# Binding a charged helical surface of thymidylate synthase with a nanobody

A protein surface that mixes acidic, basic and nonpolar groups poses a difficult chemical problem: a binder must cover the nonpolar parts without stranding charged groups away from water. The site examined here, on a bacterial target identified as thymidylate synthase, was of this kind, with arginines, glutamates and a tryptophan displayed on helices beside short loops. All structures and binding effects described here were computed and would need experiments to confirm them.

Target sequence: MQITHLLEYTSRTQLRQWLAENHQTAKECWVTVNRSKQPRTDCIPYVEAVEEALCFGWIDSTVKRLPDGRCAQRLSPRRKSSHWTDLNLQRCRSLAERGLMTEAGWQAMPE

Starting nanobody (VHH) sequence: EVQLQASGGGLVQAGGSLRLSCAASGSFHNIYAMAWYRQSPGKERELVAKSYRRFTDYADSVKGRFTISNDAAKNTVDLQMNSLKPEDTAVYYCNAQDSTWTGGVLTPYEVWGQGTQVTVSS

This is the structural model for those sequences.
């Protein structure tokens, strides 16, 4: 799978804005993330990217390592029949408590 | 600019029921949580029930007896109080958490309604 559109963002706010504008029309994005334990300022923490995806009914999938130690994380719309993990359900509850969930995120959640 | 209007308080005998209602009006953007708190004389205000759309939290002392429900389209939240006890006597306050999304920044704020008295006699 080739990286076709890499969003080199440094904050979750930038990713959230992109998702707000594109979540209904785009089929995917790739975003630079930090999956390591050592903090970085040149990309988004992986968990924060996953959280923003969930807020808009999207989900993480394939990841590719970049030469500079960052990862390119693929995000895409969640399929209607996709399996929900307990971790992602817990993330959605936390996001709801923080006021971050959008209508799209709610519509994607299981009943 | 947001105003909360609470209603439904009153006097009831132990074992009885009451339904409190709270409606938000005025200038709001995205009310993401609505809640009921209560305060008895000499005590701190405590959470009774809180709703984040379909997720809910209850104080242990009211679980199984009280039910919070909301109507997101009307920005209202109700508290159905069953099997009332004298210990439930308090002033009940409606609370809402609203937020605005501007330029990728979420700015939350909190609004309180006027209290409504609930009195449960033995």
């Amino acid at each position: 799978m080739q990286i076709t559109h890499l969003l080199e963002y440094t904050s979750r706010t930038q990713l959230r804005q992109w998702l707000a504008e594109n979540h209904q029309t785009a089929k995917e994005c790739w975003v630079t993330v930090n999956r390591s334990k050592q903090p970085r300022t040149d990309c988004i923490p992986y968990v924060e990217a996953v959280e923003e995806a969930l807020c808009f009914g999207w989900i993480d999938s394939t990841v590719k390592r970049l030469p500079d130690g960052r990862c390119a994380q693929r995000l895409s719309p969640r399929r209607k029949s996709s399996h929900w993990t307990d971790l992602n359900l817990q993330r959605c509850r936390s996001l709801a408590e923080r006021g971050l969930m959008t209508e799209a995120g709610w519509q994607a959640m299981p009943e | 600019e947001v105003q909360l209007q609470a209603s439904g308080g009153g006097l009831v005998q132990a074992g009885g029921s009451l339904r409190l209602s709270c409606a938000a009006s005025g200038s709001f953007h995205n009310i993401y949580a609505m809640a009921w708190y209560r305060q008895s004389p000499g005590k701190e205000r405590e959470l009774v029930a809180k709703s984040y759309r379909r997720f809910t939290d209850y104080a242990d002392s009211v679980k199984g007896r009280f039910t919070i429900s909301n109507d997101a389209a009307k920005n209202t939240v109700d508290l159905q109080m069953n099997s009332l006890k004298p210990e439930d006597t308090a002033v009940y306050y409606c609370n809402a958490q609203d937020s605005t999304w501007t330029g990728g920044v979420l700015t939350p704020y909190e609004v309180w309604g006027q209290g409504t008295q609930v009195t449960v006699s033995s």

Residues were numbered sequentially along each chain, without an antibody numbering scheme. Substitutions fell in the binder's complementarity-determining regions (CDRs), and each candidate was built from and compared with the baseline, the best design up to that point.

## 1. Tyr52Asn

In CDR2, Tyr52 rested against the target's helical residues Ala96 and Glu97. With asparagine there, the candidate was predicted to bind far more weakly and was discarded. No reliable bound structure emerged, although the small amide plausibly covered too little of the helix.

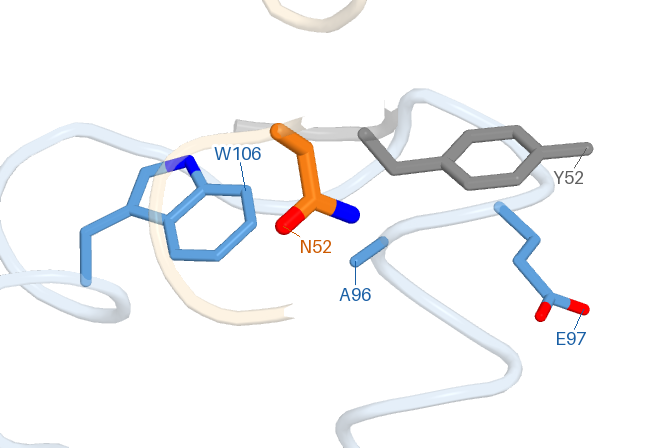
Tyr52Asn beside target Ala96, Glu97 and Trp106, with the old side chain gray, the new one orange and target residues blue. Each close-up shows one of several predicted models, with close polar atoms joined by dashes; the discussion ignores those that don't recur across predictions.

## 2. Asn30Tyr

Asn30, in CDR1, only grazed target Gly99. Tyrosine was predicted to make the nanobody bind more weakly, so the baseline stood. The new residue hydrogen-bonded to target Trp106 and the backbone of Met101, but binder Tyr32 lost its packing on target Arg98. Accommodating the ring may have cost more than its bonds returned.

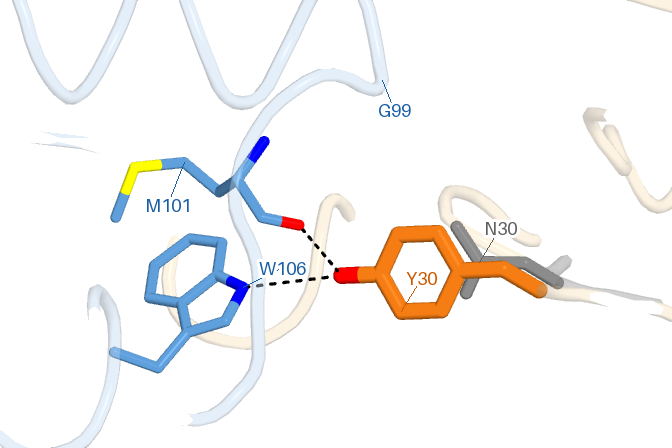
Asn30Tyr with target Gly99, Met101 and Trp106.

## 3. Phe55Tyr/Pro108Gln

Phe55 of CDR2 lay against target Arg93, Ala96, Trp106 and Met109, whereas Pro108 of CDR3 had no persistent partner. The candidate was predicted to bind more tightly and became the baseline.

Tyr55 kept the old packing except on Met109, and Gln108 hydrogen-bonded to the backbone of target Arg98. Hydrogen bonds involving backbone atoms were lost from binder Arg54, Thr56 and Gly104 to target Trp106, Arg93 and Thr13, respectively. Glutamine's flexible amide may have supplied a useful anchor, but neither substitution could be credited separately.

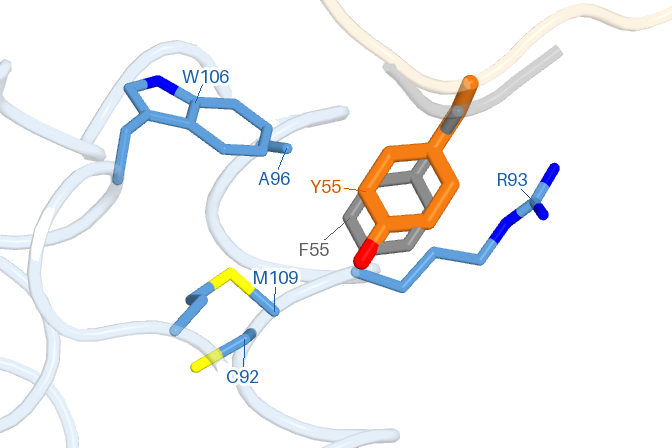
Phe55Tyr among target Cys92, Arg93, Ala96, Trp106 and Met109.

## 4. Tyr52Phe

This substitution removed only the hydroxyl from the ring lying on target Ala96 and Glu97. Predicted binding was far weaker, and tyrosine was retained. The candidate could not be placed confidently on the target. A polar group seemed to matter here, although tyrosine's packing contacts did not explain why.

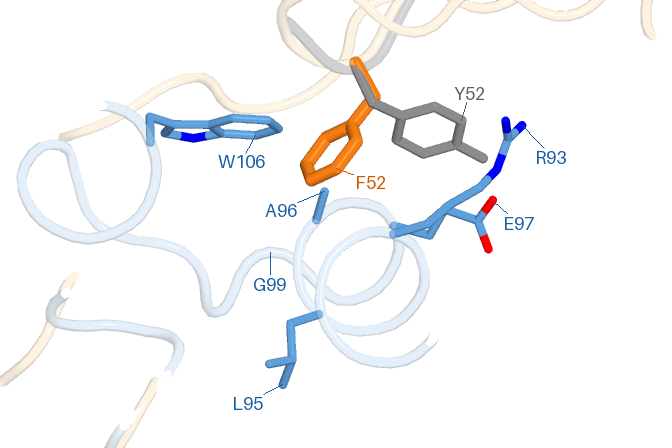
Tyr52Phe, overlaid on the baseline pose, near target Arg93, Ala96 and Glu97.

## 5. Tyr32Asp/Arg53Ser

Tyr32 of CDR1 covered target Arg98 and Gly99, while Arg53 of CDR2 formed a salt bridge with target Glu103 and leaned on Trp106. Replacing both gave a candidate predicted to bind far more weakly, which was dropped. It had no dependable binding geometry, perhaps through loss of the ring, the charge pair or both.

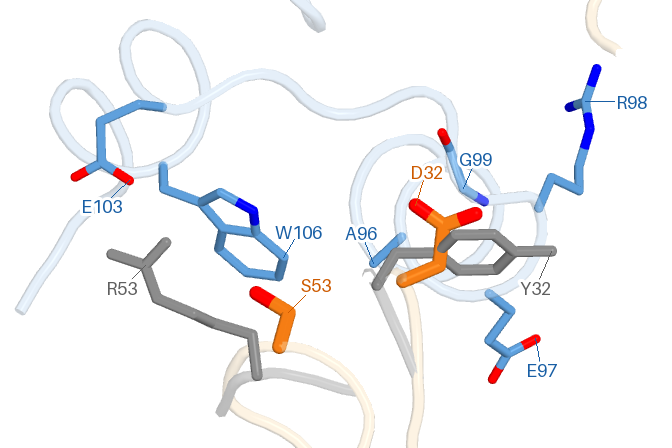
Tyr32Asp/Arg53Ser, overlaid on the baseline pose, with target Arg98, Gly99, Glu103 and Trp106.

## 6. Tyr32Met

Here the ring over target Arg98 and Gly99 alone gave way to methionine. The nanobody was predicted to bind much more weakly, and Tyr32 stayed. No convincing complex was obtained, suggesting that a flexible nonpolar chain could not stand in for a flat aromatic face.

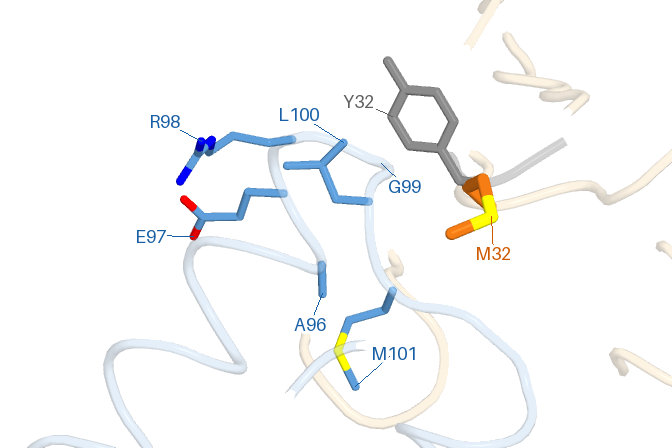
Tyr32Met alongside the target segment from Ala96 to Met101.

## 7. Thr56Tyr

Thr56, in CDR2, made only glancing contact with target Arg93 in the baseline. The tyrosine candidate was predicted to bind more tightly and was carried forward. Tyr56 touched Arg93 just as lightly, so the contacts left the gain unexplained.

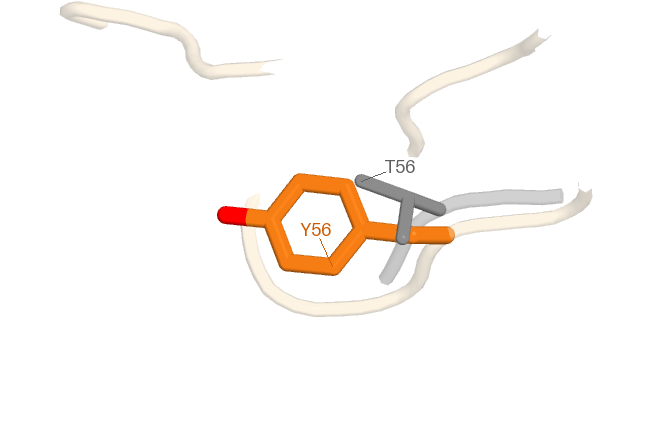
Thr56Tyr, with no target residue near enough to be drawn.

## 8. Tyr32Phe/Tyr52Leu

These tyrosines covered adjoining stretches of the target, Tyr32 at Arg98 and Gly99, and Tyr52 at Ala96 and Glu97. Predicted to bind more weakly, the candidate was set aside. Both replacements kept those partners, but binder Tyr55 lost its packing on target Ala96. CDR2 may have settled differently, though either substitution could have been responsible.

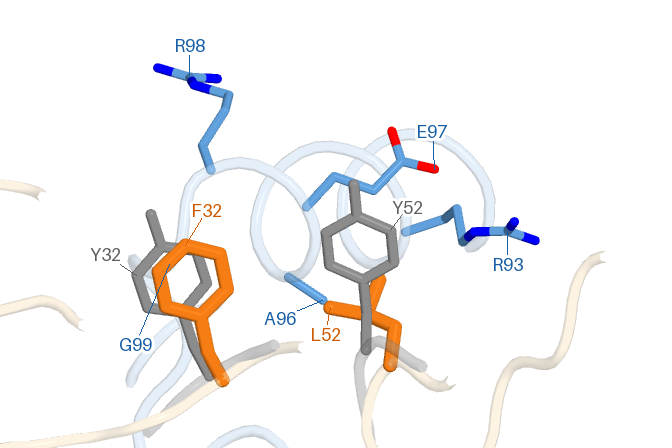
Tyr32Phe/Tyr52Leu with target Arg93, Ala96, Glu97, Arg98 and Gly99.

## 9. Tyr52Phe

Phenylalanine again replaced the tyrosine on target Ala96 and Glu97, now in a binder carrying Tyr56. This candidate too was predicted to bind far more weakly and was rejected. Its position on the target was unresolved, and the repeated loss strengthened the inference that a wholly nonpolar ring suited this spot poorly.

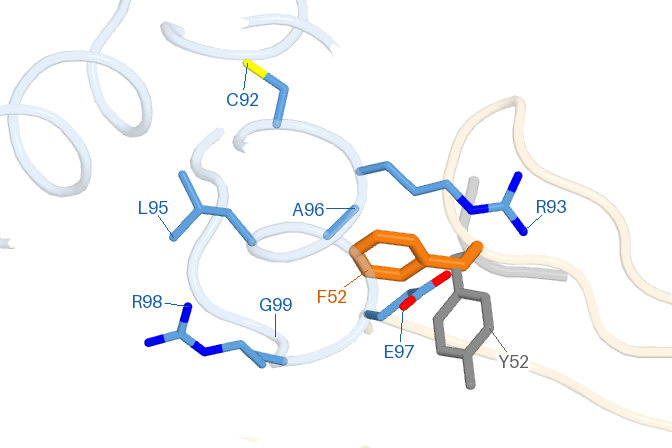
Tyr52Phe, superimposed on the baseline pose, near target Arg93, Ala96, Glu97 and Arg98.

## 10. Trp101Phe

Trp101 of CDR3 reached a separate target helix, packing against Thr13, Arg16 and Gln17 and hydrogen-bonding to Gln17. With phenylalanine, the nanobody was predicted to bind about as tightly as before, and the baseline was unchanged. The smaller ring preserved the packing without the hydrogen bond, which implied that the bond contributed little.

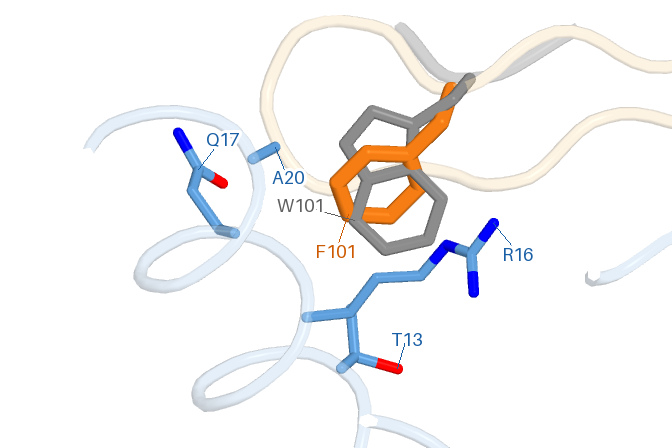
Trp101Phe against target Thr13, Arg16, Gln17 and Ala20.

## 11. Tyr52His

Histidine was next placed where Tyr52 met target Ala96 and Glu97. Tighter binding was predicted, making this the new baseline. His52 packed only against Glu97. Like tyrosine, histidine combines a flat ring with hydrogen-bonding ability, a pairing absent from phenylalanine, leucine and asparagine. A compact polar ring may have suited the neighboring carboxylate, although no hydrogen bond was seen.

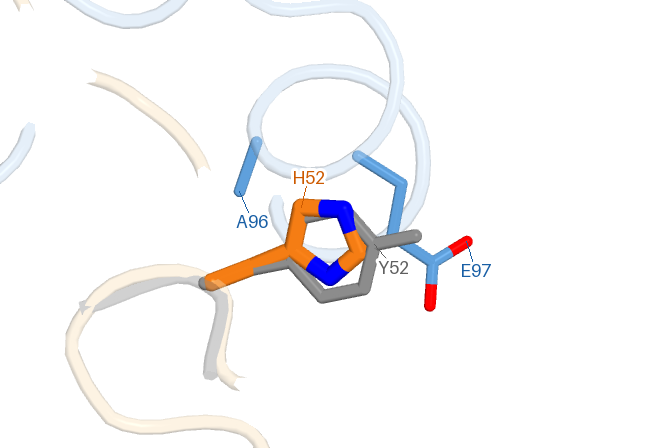
Tyr52His beside target Ala96 and Glu97.

## 12. Tyr55Glu

Tyr55 spanned target Arg93, Ala96 and Trp106. The glutamate candidate was predicted to bind far more weakly and was not kept. No trustworthy arrangement was found. Any attraction to Arg93 probably failed to repay the loss of ring packing and the cost of placing a charge against nonpolar surface.

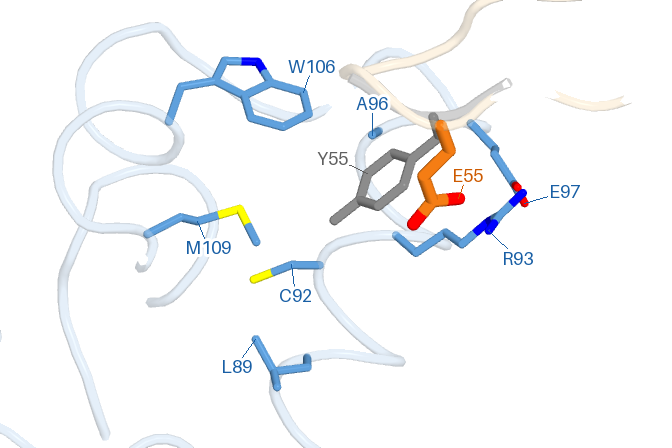
Tyr55Glu, overlaid on the baseline pose, among target Arg93, Ala96, Glu97, Trp106 and Met109.

## 13. Asn30Glu/Arg54Ile

Asn30 now brushed target Met101, while Arg54 of CDR2 lay along target Trp106 and Met109 and hydrogen-bonded to the backbone of Pro110. Together the substitutions greatly weakened predicted binding, and neither was adopted. The complex could not be modelled with confidence. Isoleucine lacks arginine's reach and side-chain donors, but the added carboxylate may also have contributed.

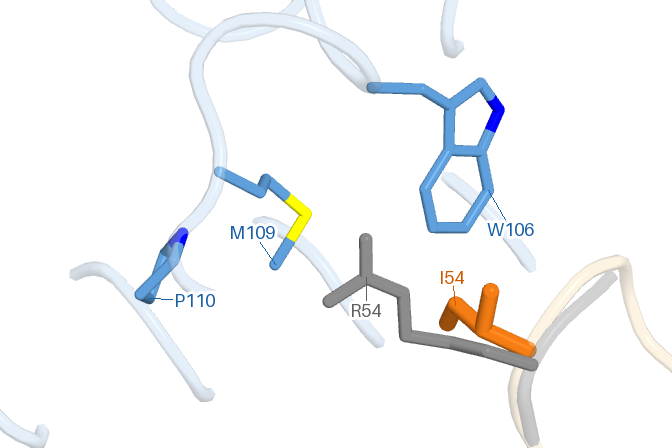
Arg54Ile, overlaid on the baseline pose, with target Trp106, Met109 and Pro110.

## 14. Arg53Tyr

Arg53, which paired with target Glu103 and rested on Trp106, was here changed alone. The candidate was predicted to bind far more weakly, so arginine remained. No well-defined binding mode resulted. Tyrosine can pack against tryptophan but cannot form a salt bridge, which pointed to the charge pair as the likely loss.

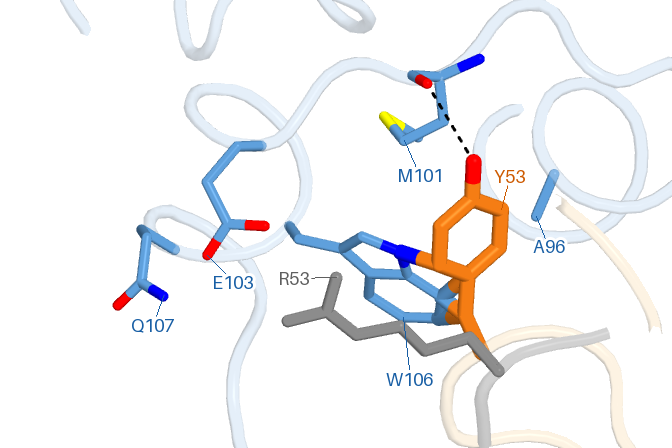
Arg53Tyr near target Met101, Glu103, Trp106 and Gln107.

## 15. Tyr56Arg

Tyr56 sat at the interface margin, just reaching target Arg93. With arginine in its place, the nanobody was predicted to bind much more weakly, and the baseline held. The bound orientation was uncertain. Repulsion from Arg93 was a possible cause, though so marginal a contact offered little evidence.

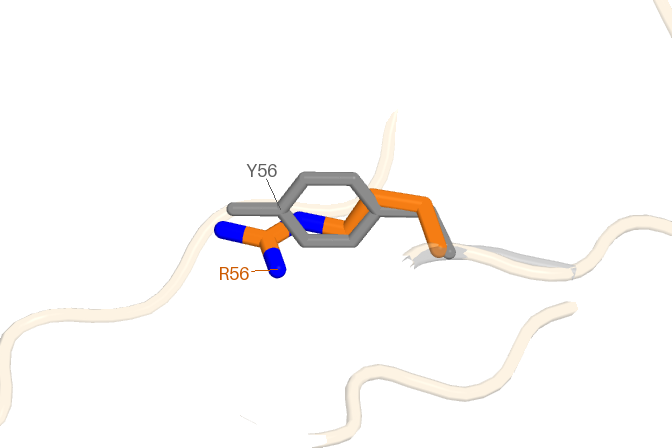
Tyr56Arg, with no target residue close enough to appear.

## 16. His52Asn/Gln108Arg

His52 lay against target Glu97, and Gln108 hydrogen-bonded to the backbone of target Arg98. The double substitution weakened predicted binding and was discarded. Both new residues preserved those interactions, yet binder Trp101 lost its packing and hydrogen bond with target Gln17. Losing the polar ring would fit earlier results at position 52, but a new positive charge near target Arg98 could also have been unfavorable.

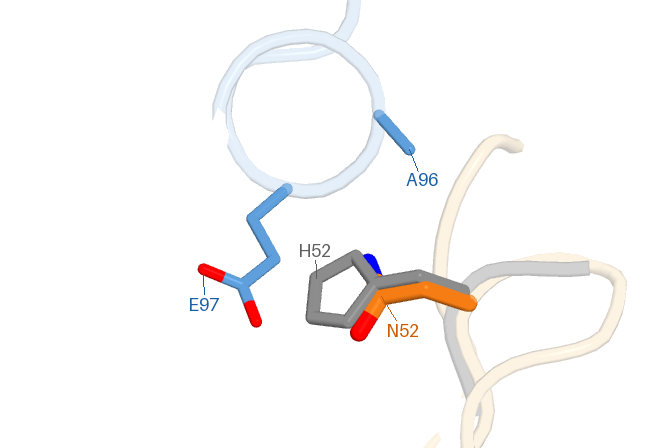
His52Asn beside target Ala96 and Glu97.

## 17. Arg54Tyr

Arg54 extended across target Trp106 and Met109 to the backbone of Pro110. The tyrosine candidate was predicted to bind far more weakly and was rejected. Tyr54 retained only the packing on Trp106, and binder Trp101 lost its hydrogen bond to target Gln17. As with isoleucine, the replacement probably could not reproduce a long, flexible chain tipped with hydrogen-bond donors.

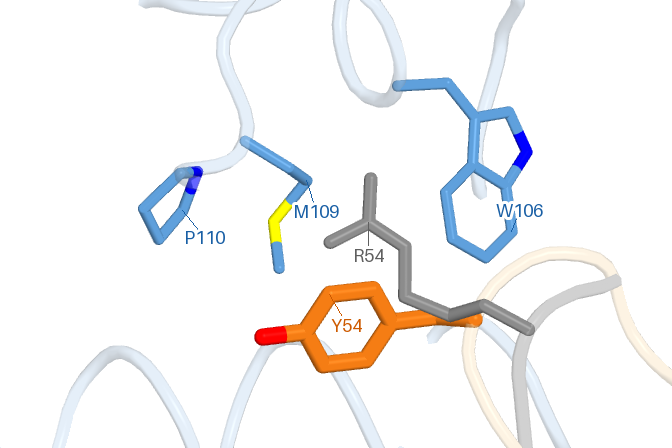
Arg54Tyr with target Trp106, Met109 and Pro110.

## The resulting design and the preferences of the site

The best design carried Tyr52His/Phe55Tyr/Thr56Tyr/Pro108Gln. It was predicted to bind far more tightly than the starting nanobody, although its interface was modelled with only moderate confidence.

Final sequence: EVQLQASGGGLVQAGGSLRLSCAASGSFHNIYAMAWYRQSPGKERELVAKSHRRYYDYADSVKGRFTISNDAAKNTVDLQMNSLKPEDTAVYYCNAQDSTWTGGVLTQYEVWGQGTQVTVSS

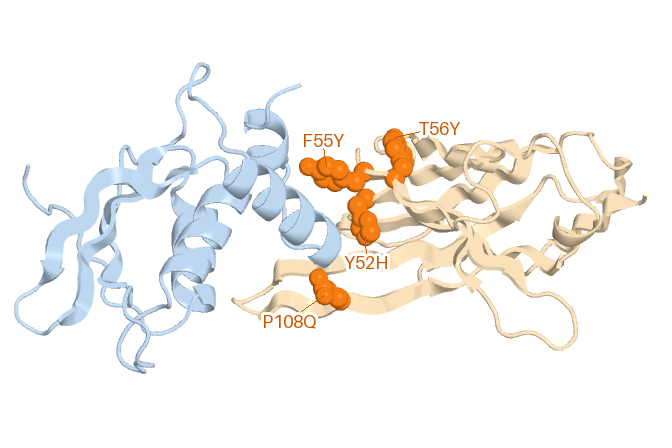
The final complex, with the target pale blue, the binder pale orange and side chains differing from the start as orange spheres.

The predictions favored an interface centered on CDR2 and target Trp106. Binder Arg53 supplied a positive partner for target Glu103, binder Arg54 reached the target backbone at Pro110, and an aromatic residue at position 55 covered target Arg93, Ala96 and Trp106. Position 52 did best with a polar ring, particularly histidine, and position 56 with tyrosine, for reasons that remained unclear. Binder Asp57 formed a salt bridge with target Arg93 while lying near the like-charged Glu97, and binder Leu106 packed against target Leu100, but neither was varied.

Outside CDR2, the predictions favored an aromatic face at binder position 32 and accepted either tryptophan or phenylalanine at 101. Glutamine at 108 reached the target backbone, although its benefit was never isolated. They argued against removing either CDR2 arginine, or introducing phenylalanine at 52, glutamate at 55, arginine at 56, methionine at 32 or tyrosine at 30, where new hydrogen bonds came at the expense of existing packing.